# Antibody variants against a DUF4351 protein

The target is a DUF4351 domain-containing protein from Oscillatoriales.

Target sequence: MELSPLYLERLENATQQGIQQGQRLMVEGMLQAKFGEVDAELSAIIDPLLLIPPLDMSRLIYQLSREELLARVRNPN

Starting antibody Fv, numbered sequentially along each chain: VH: EVQLQQSGAELVKPGASVKLSCTASGFNVRSNFVHWVKQRPEKGLEWIGRILAGAGSAKYDPKFQDKATITADTSSNTAYLQLSSLTSEDTAVYYCAGERFLNLHYWGQGTTLTVSS VL: DIQMTQSPASLSASVGETVTITCRASGNIVNGLAWYQQKQGKSPQLLVYNANNLEDGVPSRFSGSGSGTQYSLKINSLQPEDFGSYYCQHYDFPRWTFGGGTKLEIK

Modelled complex:
């Protein structure tokens, strides 16, 4: 079976969705491990956190208090 | 364009207190850490502490815990470093620096503090 | 607490030479290390972050490397504007510690 351009595009899209979903689960797990319940405030910063390079993001979650993380990430400018 | 503008040089007597300022533009102190760094003549850089105004607390290197007080005013977008009980050991250039992902990416021009009779 | 030992304290070199400055951490750090350049009378400027990421606008003759406890800044083909002081800094919470600095002078 030859792979069409459309099939290759769909495979790439599914791969990227899987990567994004895996990264989101990881961030949720990190927040839950450090802060316990991932409530509405913490949930709201997951997407902004996913825009940060993974090593920098991990350092922020590891080092910052809940209040610092919310203040730093919710309104970055 | 991020800029950190620091207050001017200070000449103060031993035992006094001083409050240095760092006003940001293009950089919101509410959501971005501002750090303070000390550099004595012919000495290296020493980290004093940092503040995130949106979280309302400052953190310090232990050797500056009883010397320095870091505050911020979000309405003027300004961070402050207050130094108490000044001695000649406090004579230095003091820098403010803006953090980006935990590194000191943006630097003010420095404020020279001279403690002398 | 992590302490940074930077070496050498001073270094003389000629334009066109390649030099290496090192920092040793007293315990493992996860590439949470930056390098700064400070020219006389000026504020420090970030060169490298996360051990090996070159800051935008910094010439490619600068490079950072290392992991664990050993980190280096390499400057290939020194230019007249590269002379000054260099500092490493680790930024793993709760401490932000600078190395003692390296003064790079023209030979």
């Amino acid at each position: 079976m030859e792979l069409s351009p459309l099939y290759l595009e769909r495979l790439e899209n599914a791969t990227q969705q899987g990567i994004q979903q895996g990264q989101r689960l990881m961030v949720e797990g990190m927040l839950q491990a450090k802060f316990g319940e991932v409530d509405a405030e913490l949930s709201a910063i997951i997407d902004p956190l996913l825009l940060i390079p993974p090593l920098d993001m991990s350092r922020l979650i590891y080092q910052l208090s809940r209040e610092e993380l919310l203040a730093r990430v919710r309104n970055p400018n | 364009e991020v800029q950190l503008q620091q207050s001017g040089a200070e000449l103060v007597k031993p035992g006094a207190s001083v409050k240095l300022s760092c006003t940001a533009s293009g950089f919101n102190v509410r959501s971005n850490f501002v750090h303070w760094v000390k550099q004595r003549p012919e000495k290296g850089l020493e980290w004093i502490g940092r503040i995130l105004a949106g979280a309302g607390s400052a953190k310090y290197d232990p050797k500056f815990q009883d010397k320095a007080t870091i505050t911020a005013d979000t309405s003027s977008n300004t961070a402050y470093l207050q130094l108490s009980s000044l001695t000649s050991e406090d004579t230095a250039v003091y820098y403010c620096a803006g953090e980006r992902f935990l590194n000191l990416h943006y630097w003010g021009q420095g404020t020279t503090l001279t403690v002398s009779s | 607490d992590i302490q940074m030992t930077q070496s050498p304290a001073s270094l003389s070199a000629s334009v066109g030479e390649t030099v290496t400055i090192t920092c040793r951490a007293s315990g493992n750090i996860v590439n949470g290390l930056a390098w700064y350049q400070q020219k006389q009378g000026k504020s420090p400027q970030l060169l490298v972050y996360n051990a090996n990421n070159l800051e935008d606008g910094v010439p490619s003759r600068f490079s950072g490397s290392g992991s664990g406890t050993q980190y280096s800044l390499k400057i290939n083909s020194l230019q007249p504007e590269d002379f000054g002081s260099y500092y490493c800094q680790h930024y793993d919470f709760p401490r932000w510690t600078f190395g003692g600095g390296t003064k790079l002078e023209i030979k």

All structures and binding outcomes here are computed estimates, and none has been measured.

## 1. CDR-L1 and CDR-L3

What does light V30->D + F93->W do to the starting design, our first incumbent? Their backbones hydrogen-bond to target R59 and Q63, respectively, and F93 also rests against Q63.

Prediction: Computed binding goes down, so the incumbent stays. The variant cannot be placed reliably, but the larger indole may crowd target Q63.

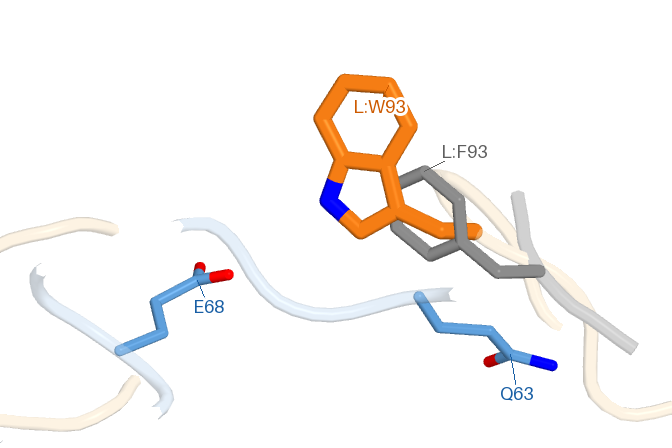
Light F93->W near target Q63 and E68, with the old side chain gray, the new one orange and target residues blue. The close-ups each come from a single predicted structure, whose polar contacts are dashed; the text counts only contacts that most of the models share.

## 2. CDR-L1 and CDR-L3

Light N31 grazes target R59, and the light Y91 backbone bonds to target Q63. How does N31->L + Y91->L fare?

Prediction: The pair is computed to be very unfavorable, with no dependable pose. Losing the tyrosine ring may remove support for its loop.

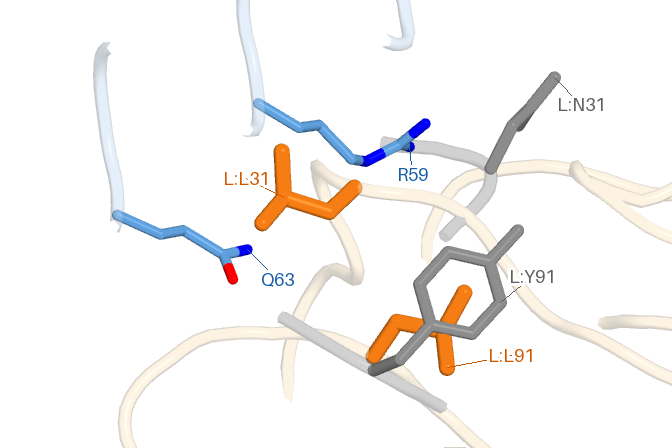
Light N31->L + Y91->L, overlaid on the incumbent's pose near target R59 and Q63.

## 3. CDR-H1 and CDR-H3

What follows from heavy N32->S + F33->L + F101->W + L102->T? N32 bonds to the target P76 backbone, while F33 covers target L64 and E68. F101 meets target I52, P53 and D56, and L102 meets target R59 and L60.

Prediction: The set is predicted to be harmless, though no better, and is not adopted. Heavy W101 and T102 keep their predecessors' packing. T102 and heavy S32 hydrogen-bond to target D56 and N77, respectively, and heavy R50 gains a salt bridge to target E68. These gains may offset the looser fit of heavy L33.

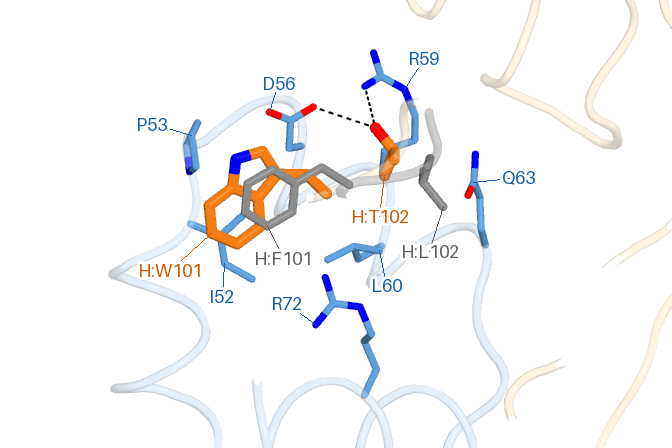
Heavy F101->W + L102->T near target I52, P53, D56, R59 and L60.

## 4. CDR-H1, CDR-H2 and CDR-L1

Heavy N28 and G54 brush target N77 and A71, respectively. Light V30 bonds to target R59 through its backbone, and light G32 skims that arginine. What about heavy N28->Y + G54->L + light V30->W + G32->Q?

Prediction: Predicted affinity decreases sharply, and the pose is uncertain. Every swap adds bulk, so crowding is plausible.

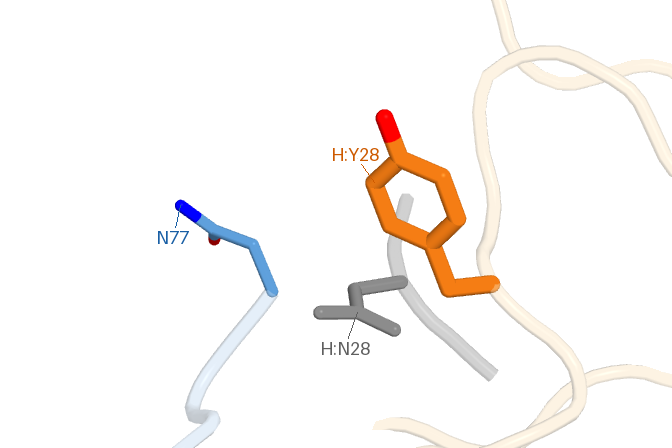
Heavy N28->Y beside target N77.

## 5. CDR-H2 and CDR-H3

Heavy L52 lies against target E68, A71 and R72, and heavy L102 against target R59 and L60. What does L52->Y + L102->G do?

Prediction: This variant is predicted to bind far more weakly, and its contacts are unresolved. Tyrosine may overfill one site while glycine empties the other.

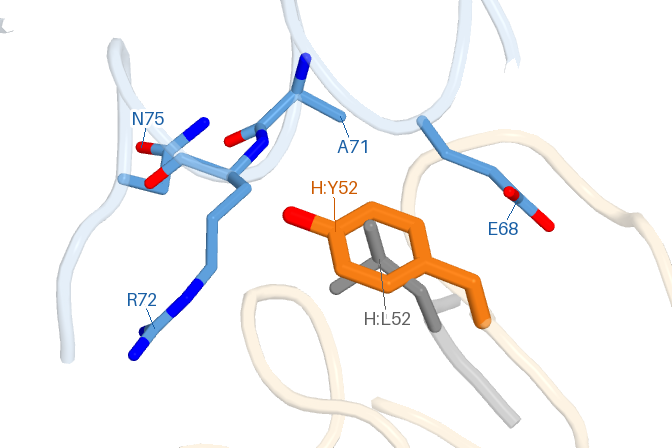
Heavy L52->Y near target E68, A71 and R72.

## 6. CDR-H1 and CDR-H3

How does heavy S31->N + F101->Y compare? S31 bonds to the target N75 backbone and touches target P76, while F101 covers target I52, P53 and D56.

Prediction: Computed binding goes up, making this the incumbent. Heavy N31 bonds to the target A71 backbone and rests on N75. Heavy Y101 contacts target I52, D56 and L60, and heavy S57 now meets target E68. Asparagine's longer reach may help, as may a ring whose polar tip suits a partly charged patch.

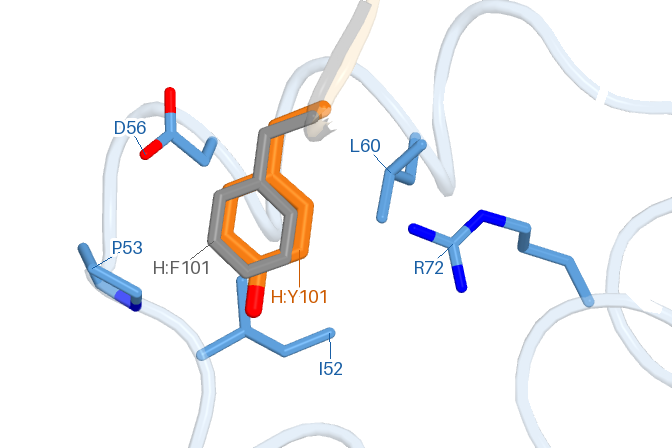
Heavy F101->Y near target I52, P53, D56 and L60.

## 7. CDR-H1, CDR-H2, CDR-L1 and CDR-L3

What comes of heavy N31->E + G54->Y + light I29->V + Y91->S? N31 bonds to target A71, which G54 grazes. I29 brushes target R59, and the Y91 backbone bonds to target Q63.

Prediction: The combination is predicted to be very harmful and yields no credible pose. One possible cause is that glutamate cannot donate a hydrogen bond to a backbone carbonyl as asparagine can.

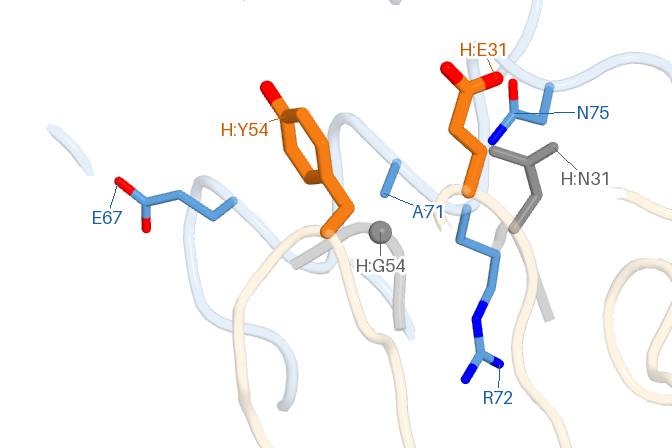
Heavy N31->E + G54->Y near target E67, A71, R72 and N75.

## 8. CDR-H1

Heavy N32 now only skims target R72, while heavy F33 covers target L64 and E68. How does N32->G + F33->R fare?

Prediction: Computed binding goes down steeply, with no settled placement. Although arginine could pair with target E68, it probably makes a poor cover for nonpolar L64.

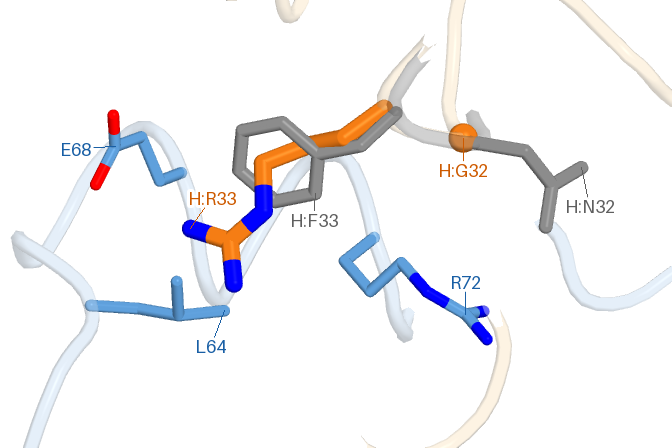
Heavy N32->G + F33->R, overlaid on the incumbent's pose near target L64, E68 and R72.

## 9. CDR-H1, CDR-H3, CDR-L1 and CDR-L2

What does heavy N31->P + L102->F + light G32->I + N50->D do? N31 bonds to target A71, L102 contacts target R59, L60 and Q63, G32 grazes R59, and N50 touches target L55 and bonds to D56.

Prediction: Predicted affinity decreases greatly, leaving the arrangement unclear. Proline cannot donate a hydrogen bond, and the new aspartate may repel target D56.

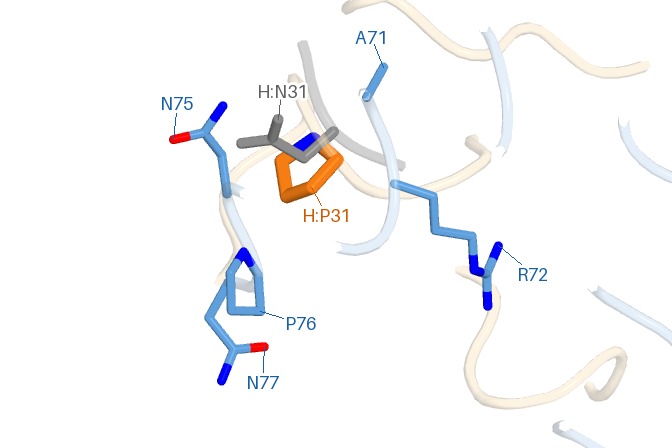
Heavy N31->P near target A71, R72 and N75.

## 10. CDR-H2 and CDR-L1

Heavy G54 and light G32 make only glancing contact with target A71 and R59, respectively. What follows from heavy G54->L + light G32->P?

Prediction: The pair is computed to be strongly unfavorable, and no trustworthy pose emerges. These sites may offer little room, or need backbone shapes that the replacements resist.

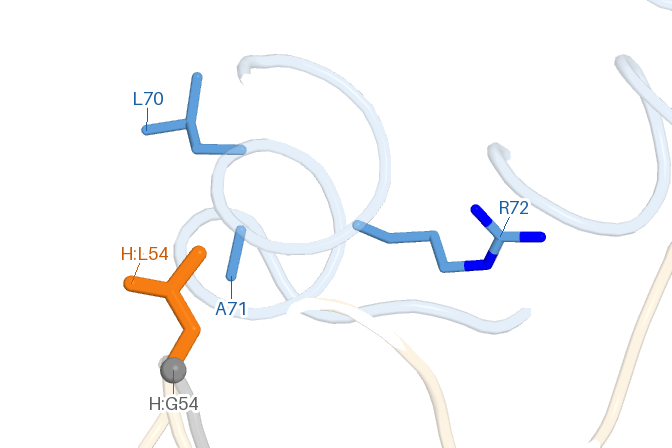
Heavy G54->L, overlaid on the incumbent's pose near target L70, A71 and R72.

## 11. CDR-H1 and CDR-H2

How does heavy F33->Y + R50->I compare? F33 rests on target L64 and E68, and R50 lightly touches both.

Prediction: Much weaker binding is predicted, with the contacts uncertain. Isoleucine removes a positive charge near target E68, and the added hydroxyl may fit poorly beside L64.

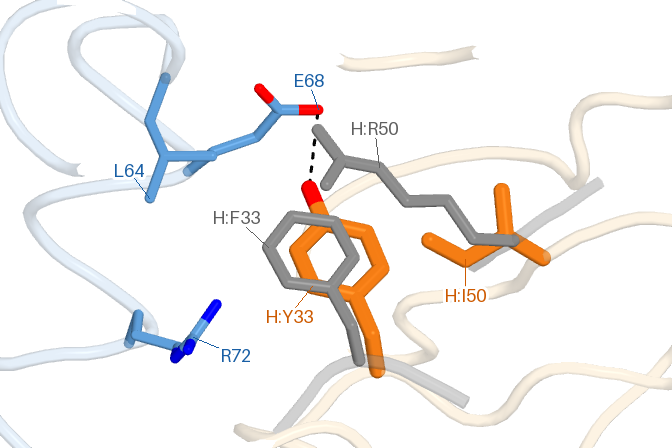
Heavy F33->Y + R50->I near target L64, E68 and R72.

## 12. CDR-H2 and CDR-L1

Heavy L52 sits against target E68 and A71, and light I29 brushes target R59. What about heavy L52->R + light I29->V?

Prediction: Computed binding goes far down, and the pose is unreliable. A long, charged side chain may suit the surface around target A71 poorly, especially with positive R72 adjacent.

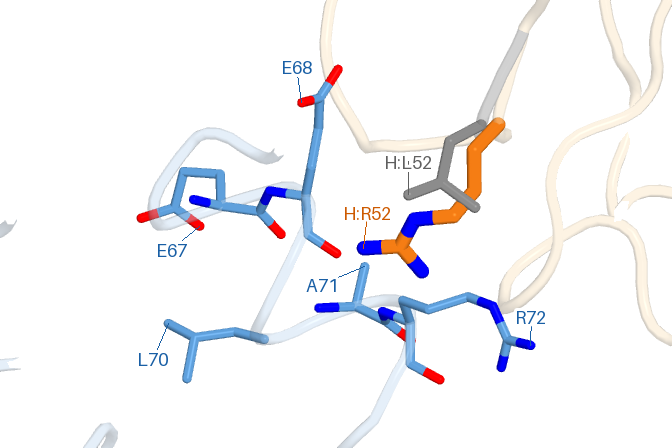
Heavy L52->R, overlaid on the incumbent's pose near target E68, A71 and R72.

## 13. CDR-H2 and CDR-L3

What does heavy L52->Y + light D92->L do? L52 contacts target E68 and A71, while D92 skims target Y62 and Q63.

Prediction: These swaps are predicted to be very harmful, with no convincing placement. Tyrosine at heavy 52 has now appeared in two large losses, suggesting limited space, though it never comes alone.

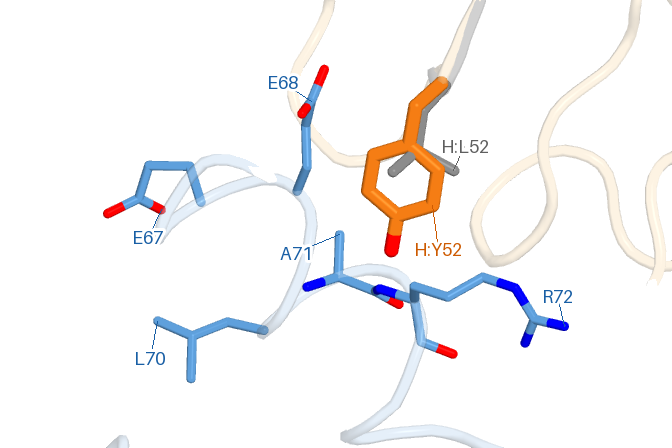
Heavy L52->Y, overlaid on the incumbent's pose near target E68, A71 and R72.

## 14. CDR-H1, CDR-H2, CDR-H3 and CDR-L3

N31 and S57 of the heavy chain bond to target A71 and E68, respectively. Heavy Y101 covers target I52, D56 and L60, and light D92 grazes target Y62 and Q63. What follows from heavy N31->F + S57->M + Y101->D + light D92->E?

Prediction: Predicted affinity decreases markedly, and the pose is undetermined. Two side-chain hydrogen-bond donors give way to nonpolar groups, and heavy D101 probably trades ring packing for repulsion from target D56.

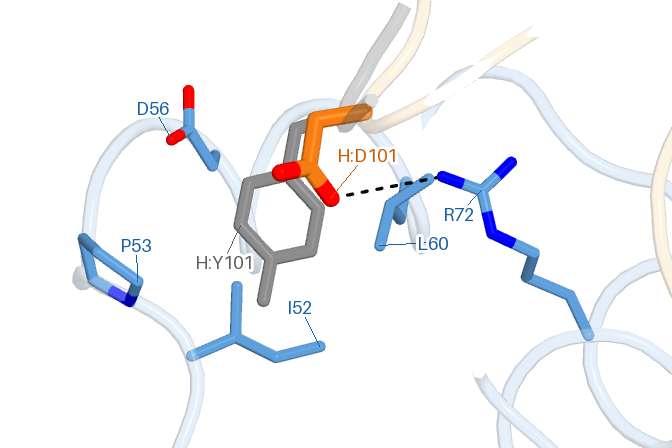
Heavy Y101->D near target I52, D56 and L60.

## 15. CDR-H1, CDR-L1 and CDR-L3

How does heavy N31->V + light I29->D + D92->N + W96->L fare? N31 bonds to target A71. I29 brushes target R59, and D92 and W96 brush target Q63.

Prediction: The set is computed to be highly unfavorable and gives no clear pose. Valine cannot supply the side-chain hydrogen bond, and replacing light I29 and W96 may unsettle their loops.

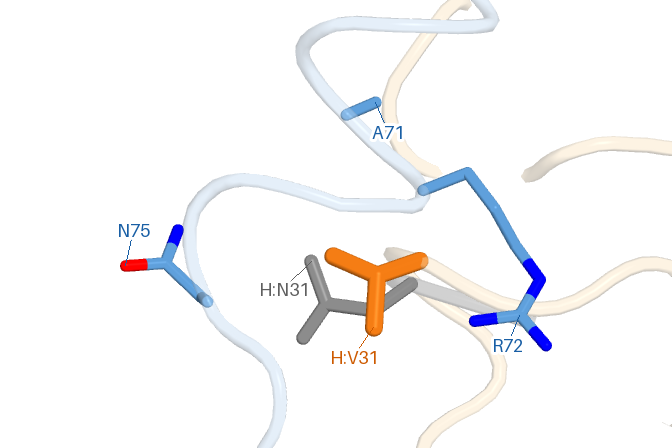
Heavy N31->V, overlaid on the incumbent's pose near target A71, R72 and N75.

## 16. CDR-H2 and CDR-L1

Heavy L52 rests on target E68 and A71, and the light N31 backbone bonds to target R59. What about heavy L52->I + light N31->G?

Prediction: This variant is predicted to bind more tightly and becomes the incumbent. Light G31 keeps the backbone bond, which needs no side chain. Heavy I52 and F33 both reach target R72, and heavy R50 forms a salt bridge with target E68 as heavy S57 lets go. Isoleucine's different branching may fit this helix more closely.

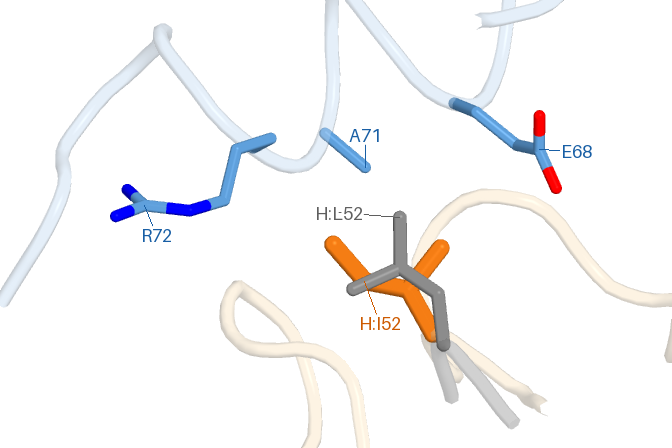
Heavy L52->I near target E68, A71 and R72.

## 17. CDR-H1 and CDR-H3

What does heavy F33->Q + L102->N do? F33 covers target L64, E68 and R72, and L102 covers target R59, L60 and Q63.

Prediction: Computed binding goes down heavily, and the contacts cannot be assigned. Polar amides probably shield the target's two leucines poorly.

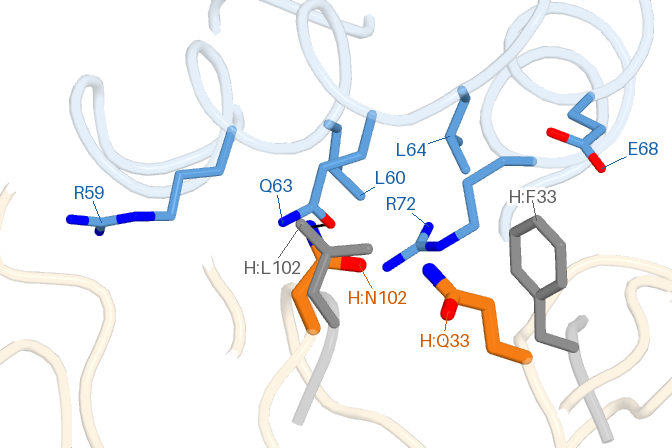
Heavy F33->Q + L102->N near target R59, L60, L64 and E68.

## 18. CDR-L1 and CDR-L3

How does light G32->A + D92->S + F93->E + P94->L compare? G32 grazes target R59, with which D92 now forms a salt bridge. The F93 backbone bonds to target Q63, and P94 has no consistent contact.

Prediction: Predicted affinity increases, and all four swaps are kept. Light A32 presses against target R59, while the other three only brush Q63. Heavy R50 and light W96 gain hydrogen bonds to target Q63, and heavy Y101 reaches target R72. These contacts may outweigh the lost salt bridge and backbone bond, though no single swap can be credited.

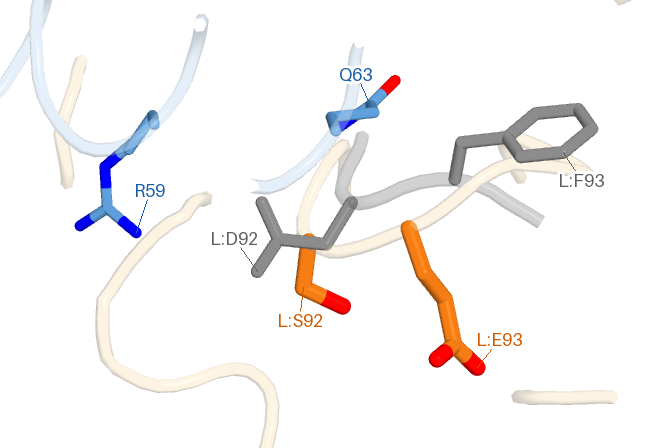
Light D92->S + F93->E near target R59 and Q63.

## The final design

The best design combines variants 6, 16 and 18. It is predicted to bind far more tightly than the start, with moderate confidence in its interface.

Final sequence: VH: EVQLQQSGAELVKPGASVKLSCTASGFNVRNNFVHWVKQRPEKGLEWIGRIIAGAGSAKYDPKFQDKATITADTSSNTAYLQLSSLTSEDTAVYYCAGERYLNLHYWGQGTTLTVSS VL: DIQMTQSPASLSASVGETVTITCRASGNIVGALAWYQQKQGKSPQLLVYNANNLEDGVPSRFSGSGSGTQYSLKINSLQPEDFGSYYCQHYSELRWTFGGGTKLEIK

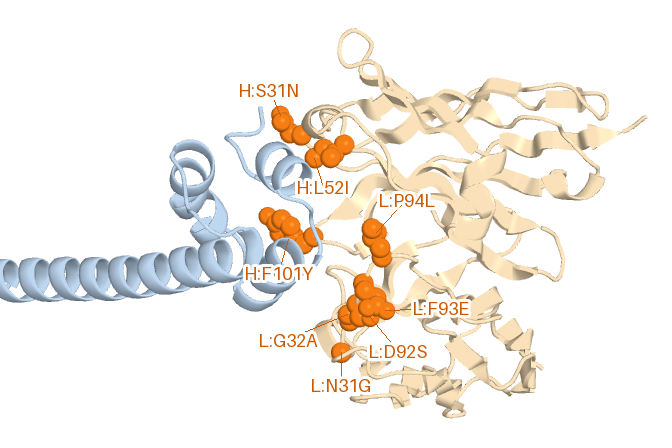
The final complex, with the target pale blue, the binder pale orange and side chains that differ from the start as orange spheres.

## What this target wants

Because the swaps come in groups, these preferences are inferences. The predictions favor nonpolar packing along the target's helices: phenylalanine at heavy 33 over target L64, compact isoleucine at heavy 52 over target A71, an aromatic at heavy 101 over target I52 and L60, and leucine at heavy 102. Leucine at 33 and threonine at 102 appear tolerable in combination.

Polar partners surround this core. Heavy R50 and K59 pair with target E68, heavy N31 bonds to the target A71 backbone, and light N50 bonds to target D56 and R59. Target R59 also meets light A32 and the light V30 backbone, while target Q63 bonds to heavy R50, light W96 and the light Y91 backbone.

The predictions argue against bulk at heavy 52, heavy 54 and light 32, strongly polar replacements at heavy 33, side chains that cannot donate a hydrogen bond at heavy 31, and negative charge facing target D56.